# A nanobody against a VRR-NUC domain-containing protein

Target, a VRR-NUC domain-containing protein: MQKITERYIEEQLVKTVKAHQGLCLKLNSISLTGLPDRLVLLPGGKCAFVEVKRPGEKLRPIQVKRIKQLMQLGFLCYMLDDLTQIVPIIEEVTSSGV

Starting nanobody (VHH): EVQLVESGGGLVQPGGSLRLSCAASGRTSYLETMAWFRQAPGQEREFVAGINWILDETLYADSVRGRFTNSRDNSKNTLYLQMNSLRAEDTAVYYCAARRGPGLGPYSDESLFHYWGQGTLVTVSS

A model of the two together, with the target as the first chain:
Amino acid sequence: MQKITERYIEEQLVKTVKAHQGLCLKLNSISLTGLPDRLVLLPGGKCAFVEVKRPGEKLRPIQVKRIKQLMQLGFLCYMLDDLTQIVPIIEEVTSSGV
Amino acid sequence: EVQLVESGGGLVQPGGSLRLSCAASGRTSYLETMAWFRQAPGQEREFVAGINWILDETLYADSVRGRFTNSRDNSKNTLYLQMNSLRAEDTAVYYCAARRGPGLGPYSDESLFHYWGQGTLVTVSS
């Protein structure tokens, strides 16, 4: 059975976010390491941070630290490692009160 | 289907302790985040403490920090809330909640929780 790559999952996330009238921004920060891979922006001022991983891959310690910081500030955070999670994530972010 | 069952509530004097349990059963493989909320009479339900199984992290509301401790028993899918130094303002119905899917946080937004227990009453009476 072929393994699904992180890149493929990320590409499907980007495609699905666009299909829901959103933007899926790649986060690249020289000054702050360990940020989640993507910032998902959806209609209504909704947003979430999404870390994309291959199935079974774990968060690195610096990524855990950053996710904890974002959570303490009140932002939605996700670890995405399965294609079936993409639509539920988008629906949850769209319907959030945050 | 997931079921959450709380236990351990009761009547206690100020300064006393109680330990609440929340047993999760059913298809628990999707439960990445669990939390305790509480609701006093006439008040909105408020966050108490939360844990995410992936992060192995517990966060606490400021009002309970240092007095309450979340812990878990992975072999039984049980979340515990140890409540020490109880005060009259801790009187409430305590609810266990769980969130399915890949969400890591935040824990404090009750609208993100898909499964709720029936609640267990904690009364702190002088």

The site lay toward the target's C-terminus. It comprised strand residues C77, Y78 and M79, helical residues V64, I67, K68, M71, Q85, I89 and E92, and loop residues L59, F75, L76, D81 and D82. Both chains are numbered sequentially, without an antibody numbering scheme.

All structures and binding effects here were computed, not measured, and could be mistaken. Each mutant was made from the best design up to that point, called the parent, and compared with it. The starting nanobody could not be placed on the target with any confidence.

## CDR3 positions 106 and 107, and CDR2 position 54

The P106→D mutant was predicted to engage the target less strongly than the parent did. The mutation exchanged a rigid CDR3 proline for an acidic residue. Neither design had a dependable binding mode, so no contact explained the decline, and the parent was kept.

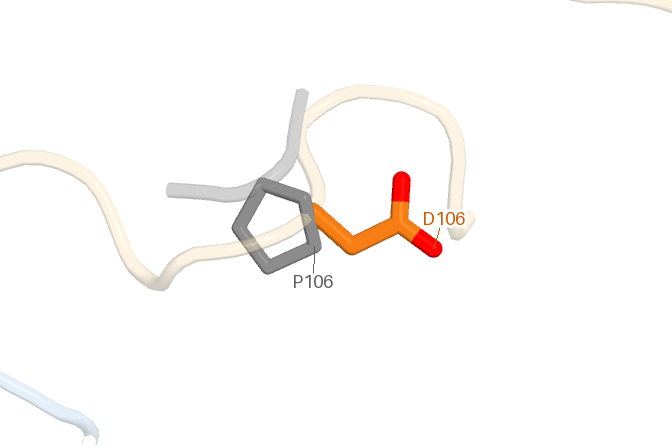
P106→D, with the old binder laid onto the new pose; close-ups show the old side chain in gray, the new one in orange and target residues in blue, though none is near enough to draw here. The close-ups each come from a single predicted structure, whose polar contacts are dashed; the text follows the consensus of the predictions, so the two can differ.

Together, I54→R in CDR2 and Y107→R in CDR3 rendered the binder more potent in the prediction. A defined complex now emerged, in which R54 lay against the target's M79 and R107 formed a salt bridge with its E92. Arginine plausibly suited both places, offering a long aliphatic stem to methionine and a positive charge to glutamate. Neither mutation could be credited alone, and both were carried forward in the new parent.

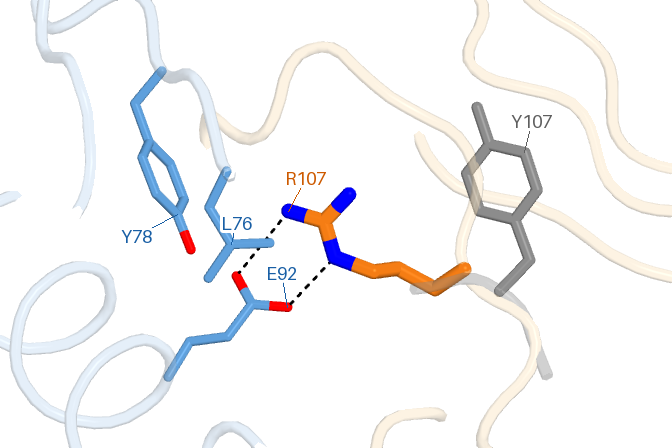
Y107→R with target residues L76, Y78 and E92, the old binder laid onto the new pose.

As far as predicted binding went, R54→K was highly detrimental. Where R54 had rested on the target's M79, the lysine mutant had no reliable placement at all. Since the charge was preserved, arginine's longer reach or flat guanidinium group may have been what mattered.

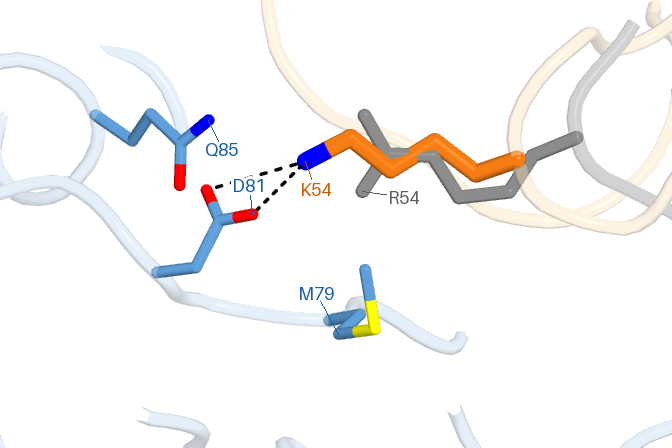
R54→K with target residues M79, D81 and Q85.

## CDR3 and CDR2 along the target's strand and helices

In the model, the L104→Y mutant seemed to bind far less strongly than the parent. The binder's L104 had nestled among the target's I67, C77, Y78 and M79, with a main-chain hydrogen bond to C77. With tyrosine, the complex became uncertain. A large ring with a polar hydroxyl was probably a poor fit for this largely hydrophobic spot.

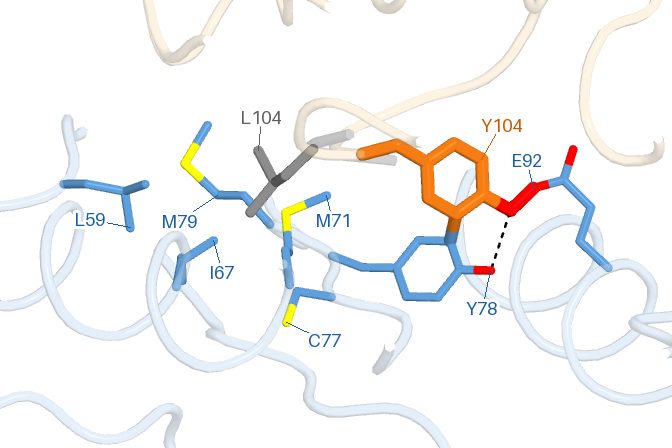
L104→Y with target residues L59, I67, M71, C77, Y78, M79 and E92.

The predicted effect of R107→K on target engagement was a steep reduction. R107 had paired with the target's E92, and although lysine can also form salt bridges, this mutant found no convincing binding mode. The pairing may have needed arginine's length and its ability to donate hydrogen bonds across a carboxylate.

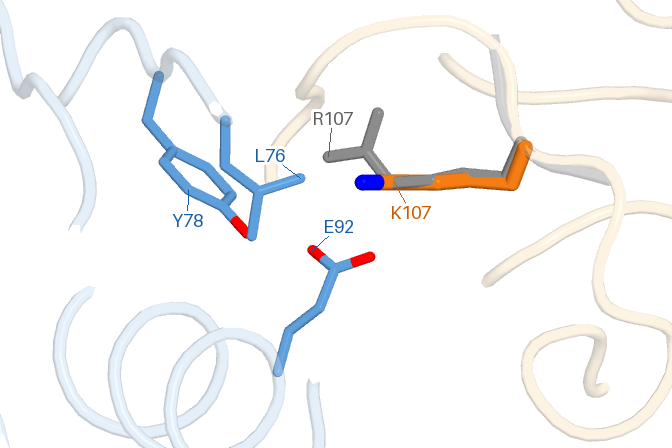
R107→K with target residues L76, Y78 and E92, the mutant laid onto the parent's pose.

The double mutant L55→W and R107→H was computed to engage the target much less strongly than the parent did. In CDR2, L55 had touched the target's V64, while R107 had reached E92, but the mutant could not be positioned reliably. Tryptophan may have been too bulky, or histidine too short and too weakly charged. The two effects could not be separated.

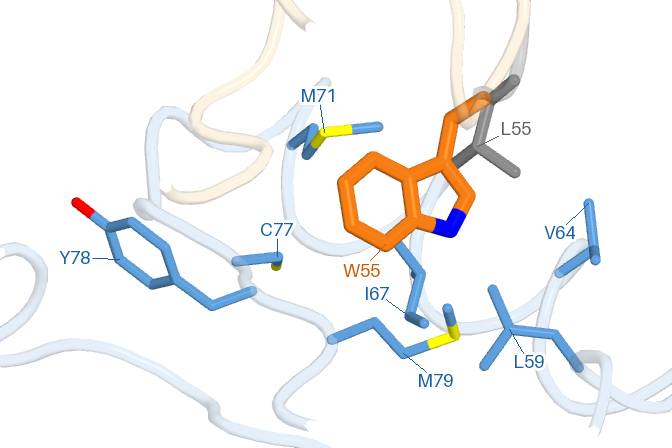
L55→W with target residues L59, V64, I67, M71, C77, Y78 and M79, the mutant laid onto the parent's pose.

R99→N left the binder's predicted potency about where it had been. In CDR3, R99 had also formed a salt bridge with the target's E92, whereas asparagine made no lasting contact. That bridge therefore looked dispensable, perhaps because R107 could serve the same glutamate. With no gain, R99 stayed.

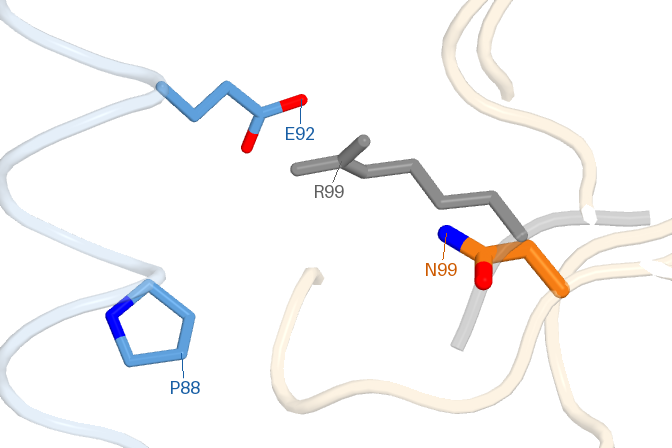
R99→N with target residues P88 and E92.

## CDR3 positions 101 to 105 and other loop residues

For predicted binding, G105→N was highly beneficial. Glycine had only grazed the target's M71. Asparagine settled against M71 and L76 and hydrogen-bonded to the backbone of F75 and C77. Its short amide seemed well matched to the exposed main chain where the target's loop entered the strand. This mutant became the parent, carrying R54, N105 and R107.

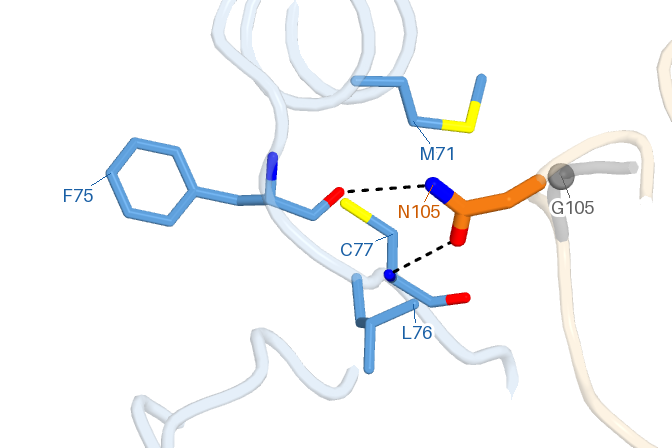
G105→N with target residues M71, F75, L76 and C77.

The G101→K mutant appeared in the model to bind far more weakly than the parent. Glycine had just brushed the target's Q85, while lysine formed a salt bridge with D81. The binder's L55 also gained contact with M71 and a backbone hydrogen bond to K68, and its L112 met E92. However, L104 lost the contact it had in this parent with the target's L59. The added side chain may have shifted CDR3 at a cost that the new interactions could not repay.

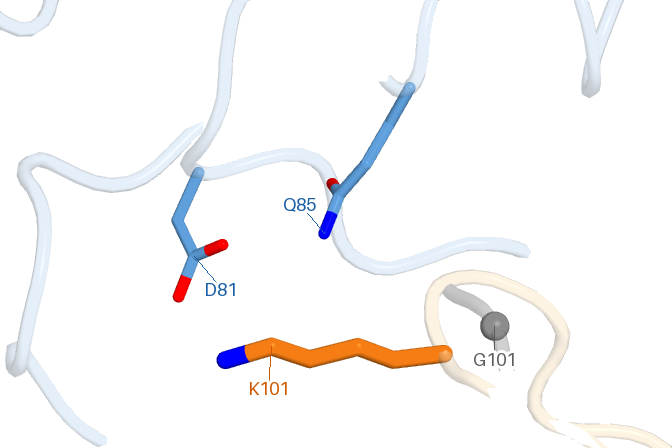
G101→K with target residues D81 and Q85.

The computed effect of N105→L was a sharp fall in target engagement. N105 had combined contact with the target's M71 and L76 with hydrogen bonds to F75 and C77, and the leucine mutant had no trustworthy placement. Leucine is similar in size but has no polar side-chain atoms, which suggested that the amide's hydrogen bonds mattered more than simply filling the space.

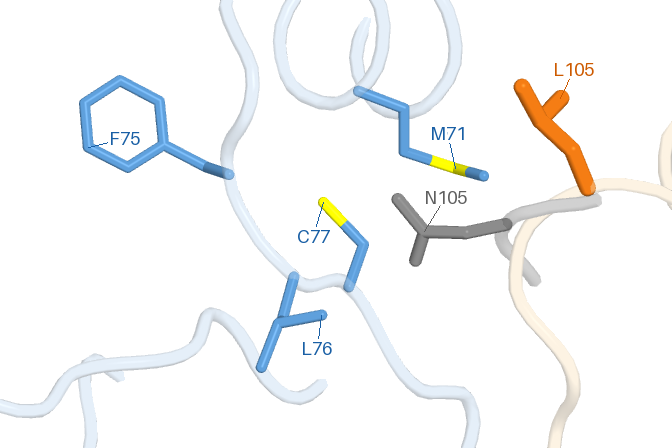
N105→L with target residues M71, F75, L76 and C77.

The mutant combining G103→A and F113→Y, both in CDR3, was predicted to engage the target far less strongly than the parent did. G103 had skimmed the target's C77 and Y78, while alanine sat against Y78, and the binder's L55 picked up M71. Position 113 had no persistent target contact with either side chain. These contacts did not account for the loss.

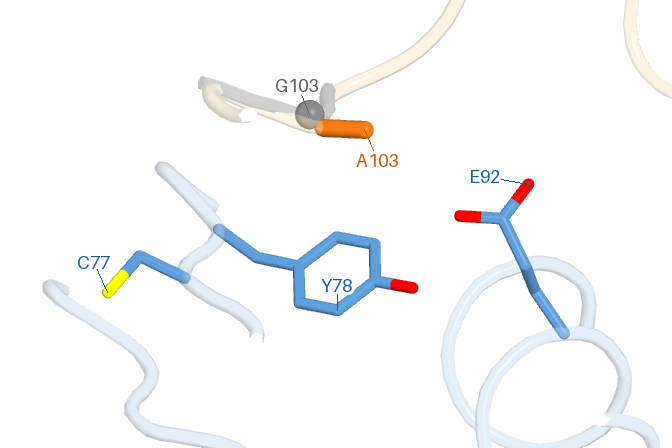
G103→A with target residues C77, Y78 and E92.

G101→I rendered the binder less potent in the prediction. In place of glycine's faint contact with the target's Q85, isoleucine leaned on Y78 and E92, and the binder's L55 again gained its interactions with K68 and M71. But P102 came away from the target's Y78, and L104 from L59. Both a charged and a hydrophobic side chain at 101 had now disturbed L104, suggesting that glycine's small size or flexibility let the loop seat properly.

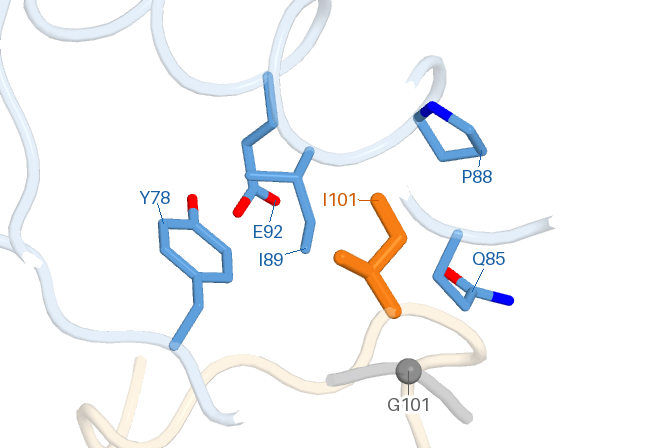
G101→I with target residues Y78, Q85, P88, I89 and E92.

The N105→R mutant seemed, as modelled, to bind much less strongly than the parent. Arginine made only glancing contact with the target's M71 and L76 and gave up the hydrogen bonds to F75 and C77. Elsewhere, the binder's R54 gained a salt bridge with D81 and L104 reached M71, but R99 lost E92 and L104 lost L59. Arginine can donate hydrogen bonds, yet it was probably too long to place them on this stretch of backbone.

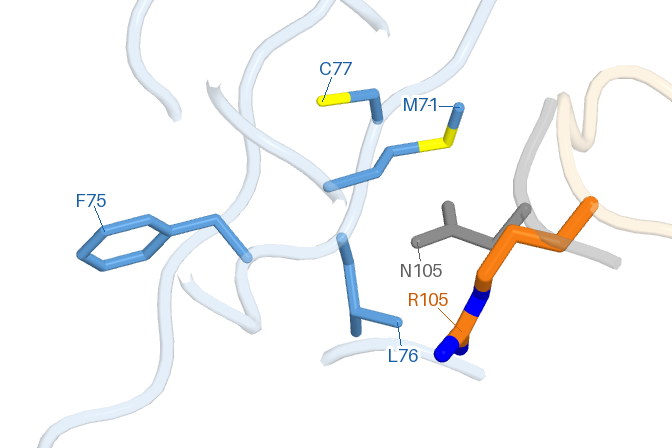
N105→R with target residues M71, F75, L76 and C77.

As far as predicted binding went, E57→D with G103→A was roughly neutral. In CDR2, E57 had contacted the target's K68 and M71, forming a salt bridge with K68. The shorter aspartate kept only the contact with K68, without the bridge. A103 again met Y78, L55 gained M71, and R99 lost its bridge to E92. Alanine at 103 was thus tolerable in this pairing, which cast suspicion on F113→Y in the earlier double mutant, although neither was tested alone. The parent was retained.

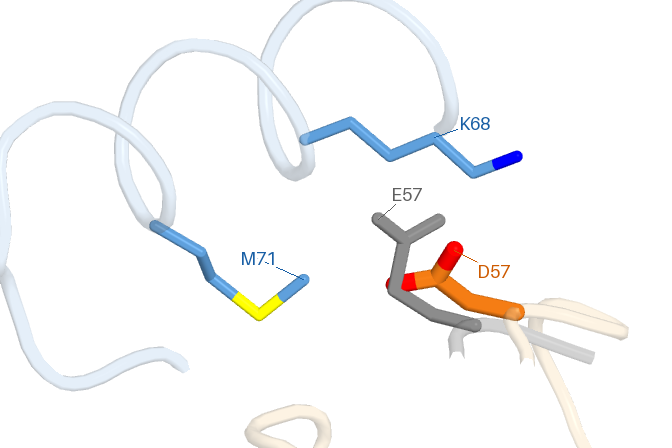
E57→D with target residues K68 and M71.

## The hydrophobic patch around CDR3 position 104

The predicted effect of L104→F on target engagement was a large reduction. Phenylalanine kept leucine's contacts with the target's L59, I67, C77, Y78 and M79, along with the main-chain hydrogen bond to C77, and added M71. The binder's L55 gained K68, while R99 lost E92, a loss tolerated in other mutants. The contacts alone did not explain the drop, though the ring may have crowded the patch.

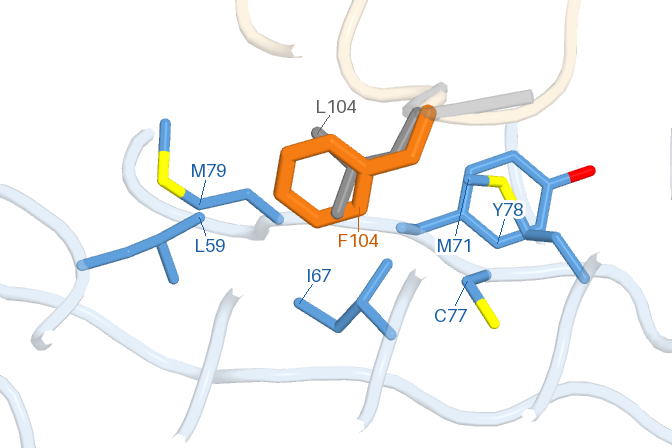
L104→F with target residues L59, I67, M71, C77, Y78 and M79.

The L104→I mutant was computed to engage the target far less strongly than the parent did. Leucine's hydrophobic contacts and its hydrogen bond to the target's C77 gave way to an uncertain complex. Isoleucine has the same volume but branches next to the backbone. Together with the aromatic mutants, this suggested that the patch selected for leucine's particular shape.

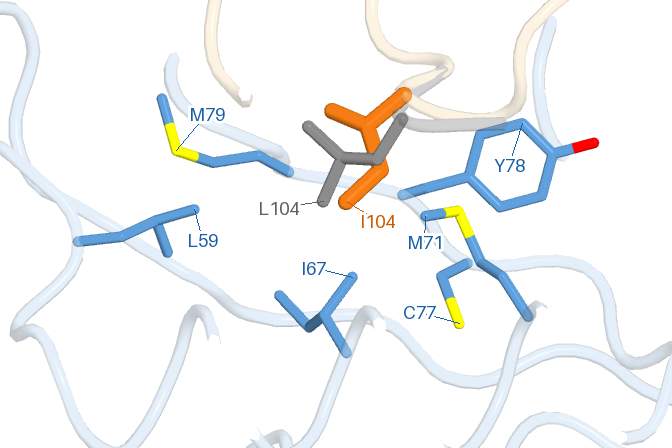
L104→I with target residues L59, I67, M71, C77, Y78 and M79.

## The complex and the target's preferences

The best design carried I54→R, G105→N and Y107→R. It was predicted to bind far better than the starting nanobody, with moderate confidence in the modelled interface.

Final sequence: EVQLVESGGGLVQPGGSLRLSCAASGRTSYLETMAWFRQAPGQEREFVAGINWRLDETLYADSVRGRFTNSRDNSKNTLYLQMNSLRAEDTAVYYCAARRGPGLNPRSDESLFHYWGQGTLVTVSS

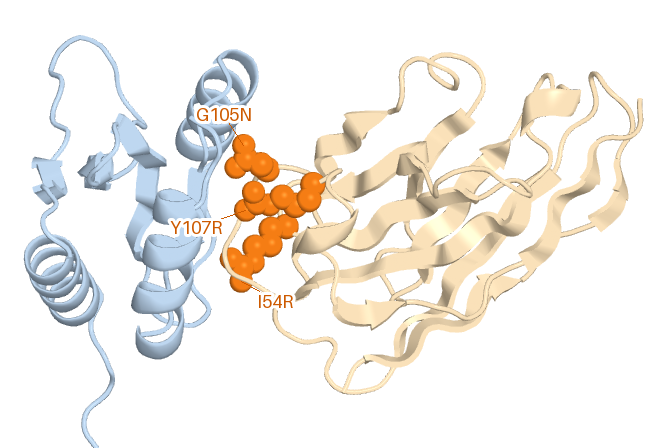
The whole final complex, with the target in pale blue, the binder in pale orange and the side chains that differ from the start as orange spheres.

The predictions favored a CDR3 laid along the target's strand, with main-chain hydrogen bonds from the binder's P102 to M79 and from L104 to C77. P102, which was never varied, also covered the target's Y78, Q85 and I89. Position 104 called for leucine in the patch formed by L59, I67 and the strand. Position 105 called for asparagine's short amide against the backbone of F75 and C77.

Around this core, the models preferred arginine at 107, facing the target's E92, and at 54, against M79. The binder's L55 on V64, E57 on K68 and M71, and Y30 on D81 and D82 completed the interface, though none was tested alone. The salt bridges from R99 and E57 looked less important.

The predictions argued against lysine at 54 or 107, aromatic or β-branched residues at 104, leucine or arginine at 105, and bulky replacements for G101. Extra contacts were a poor guide to predicted binding, especially when they came with a disturbance to the fit of CDR3.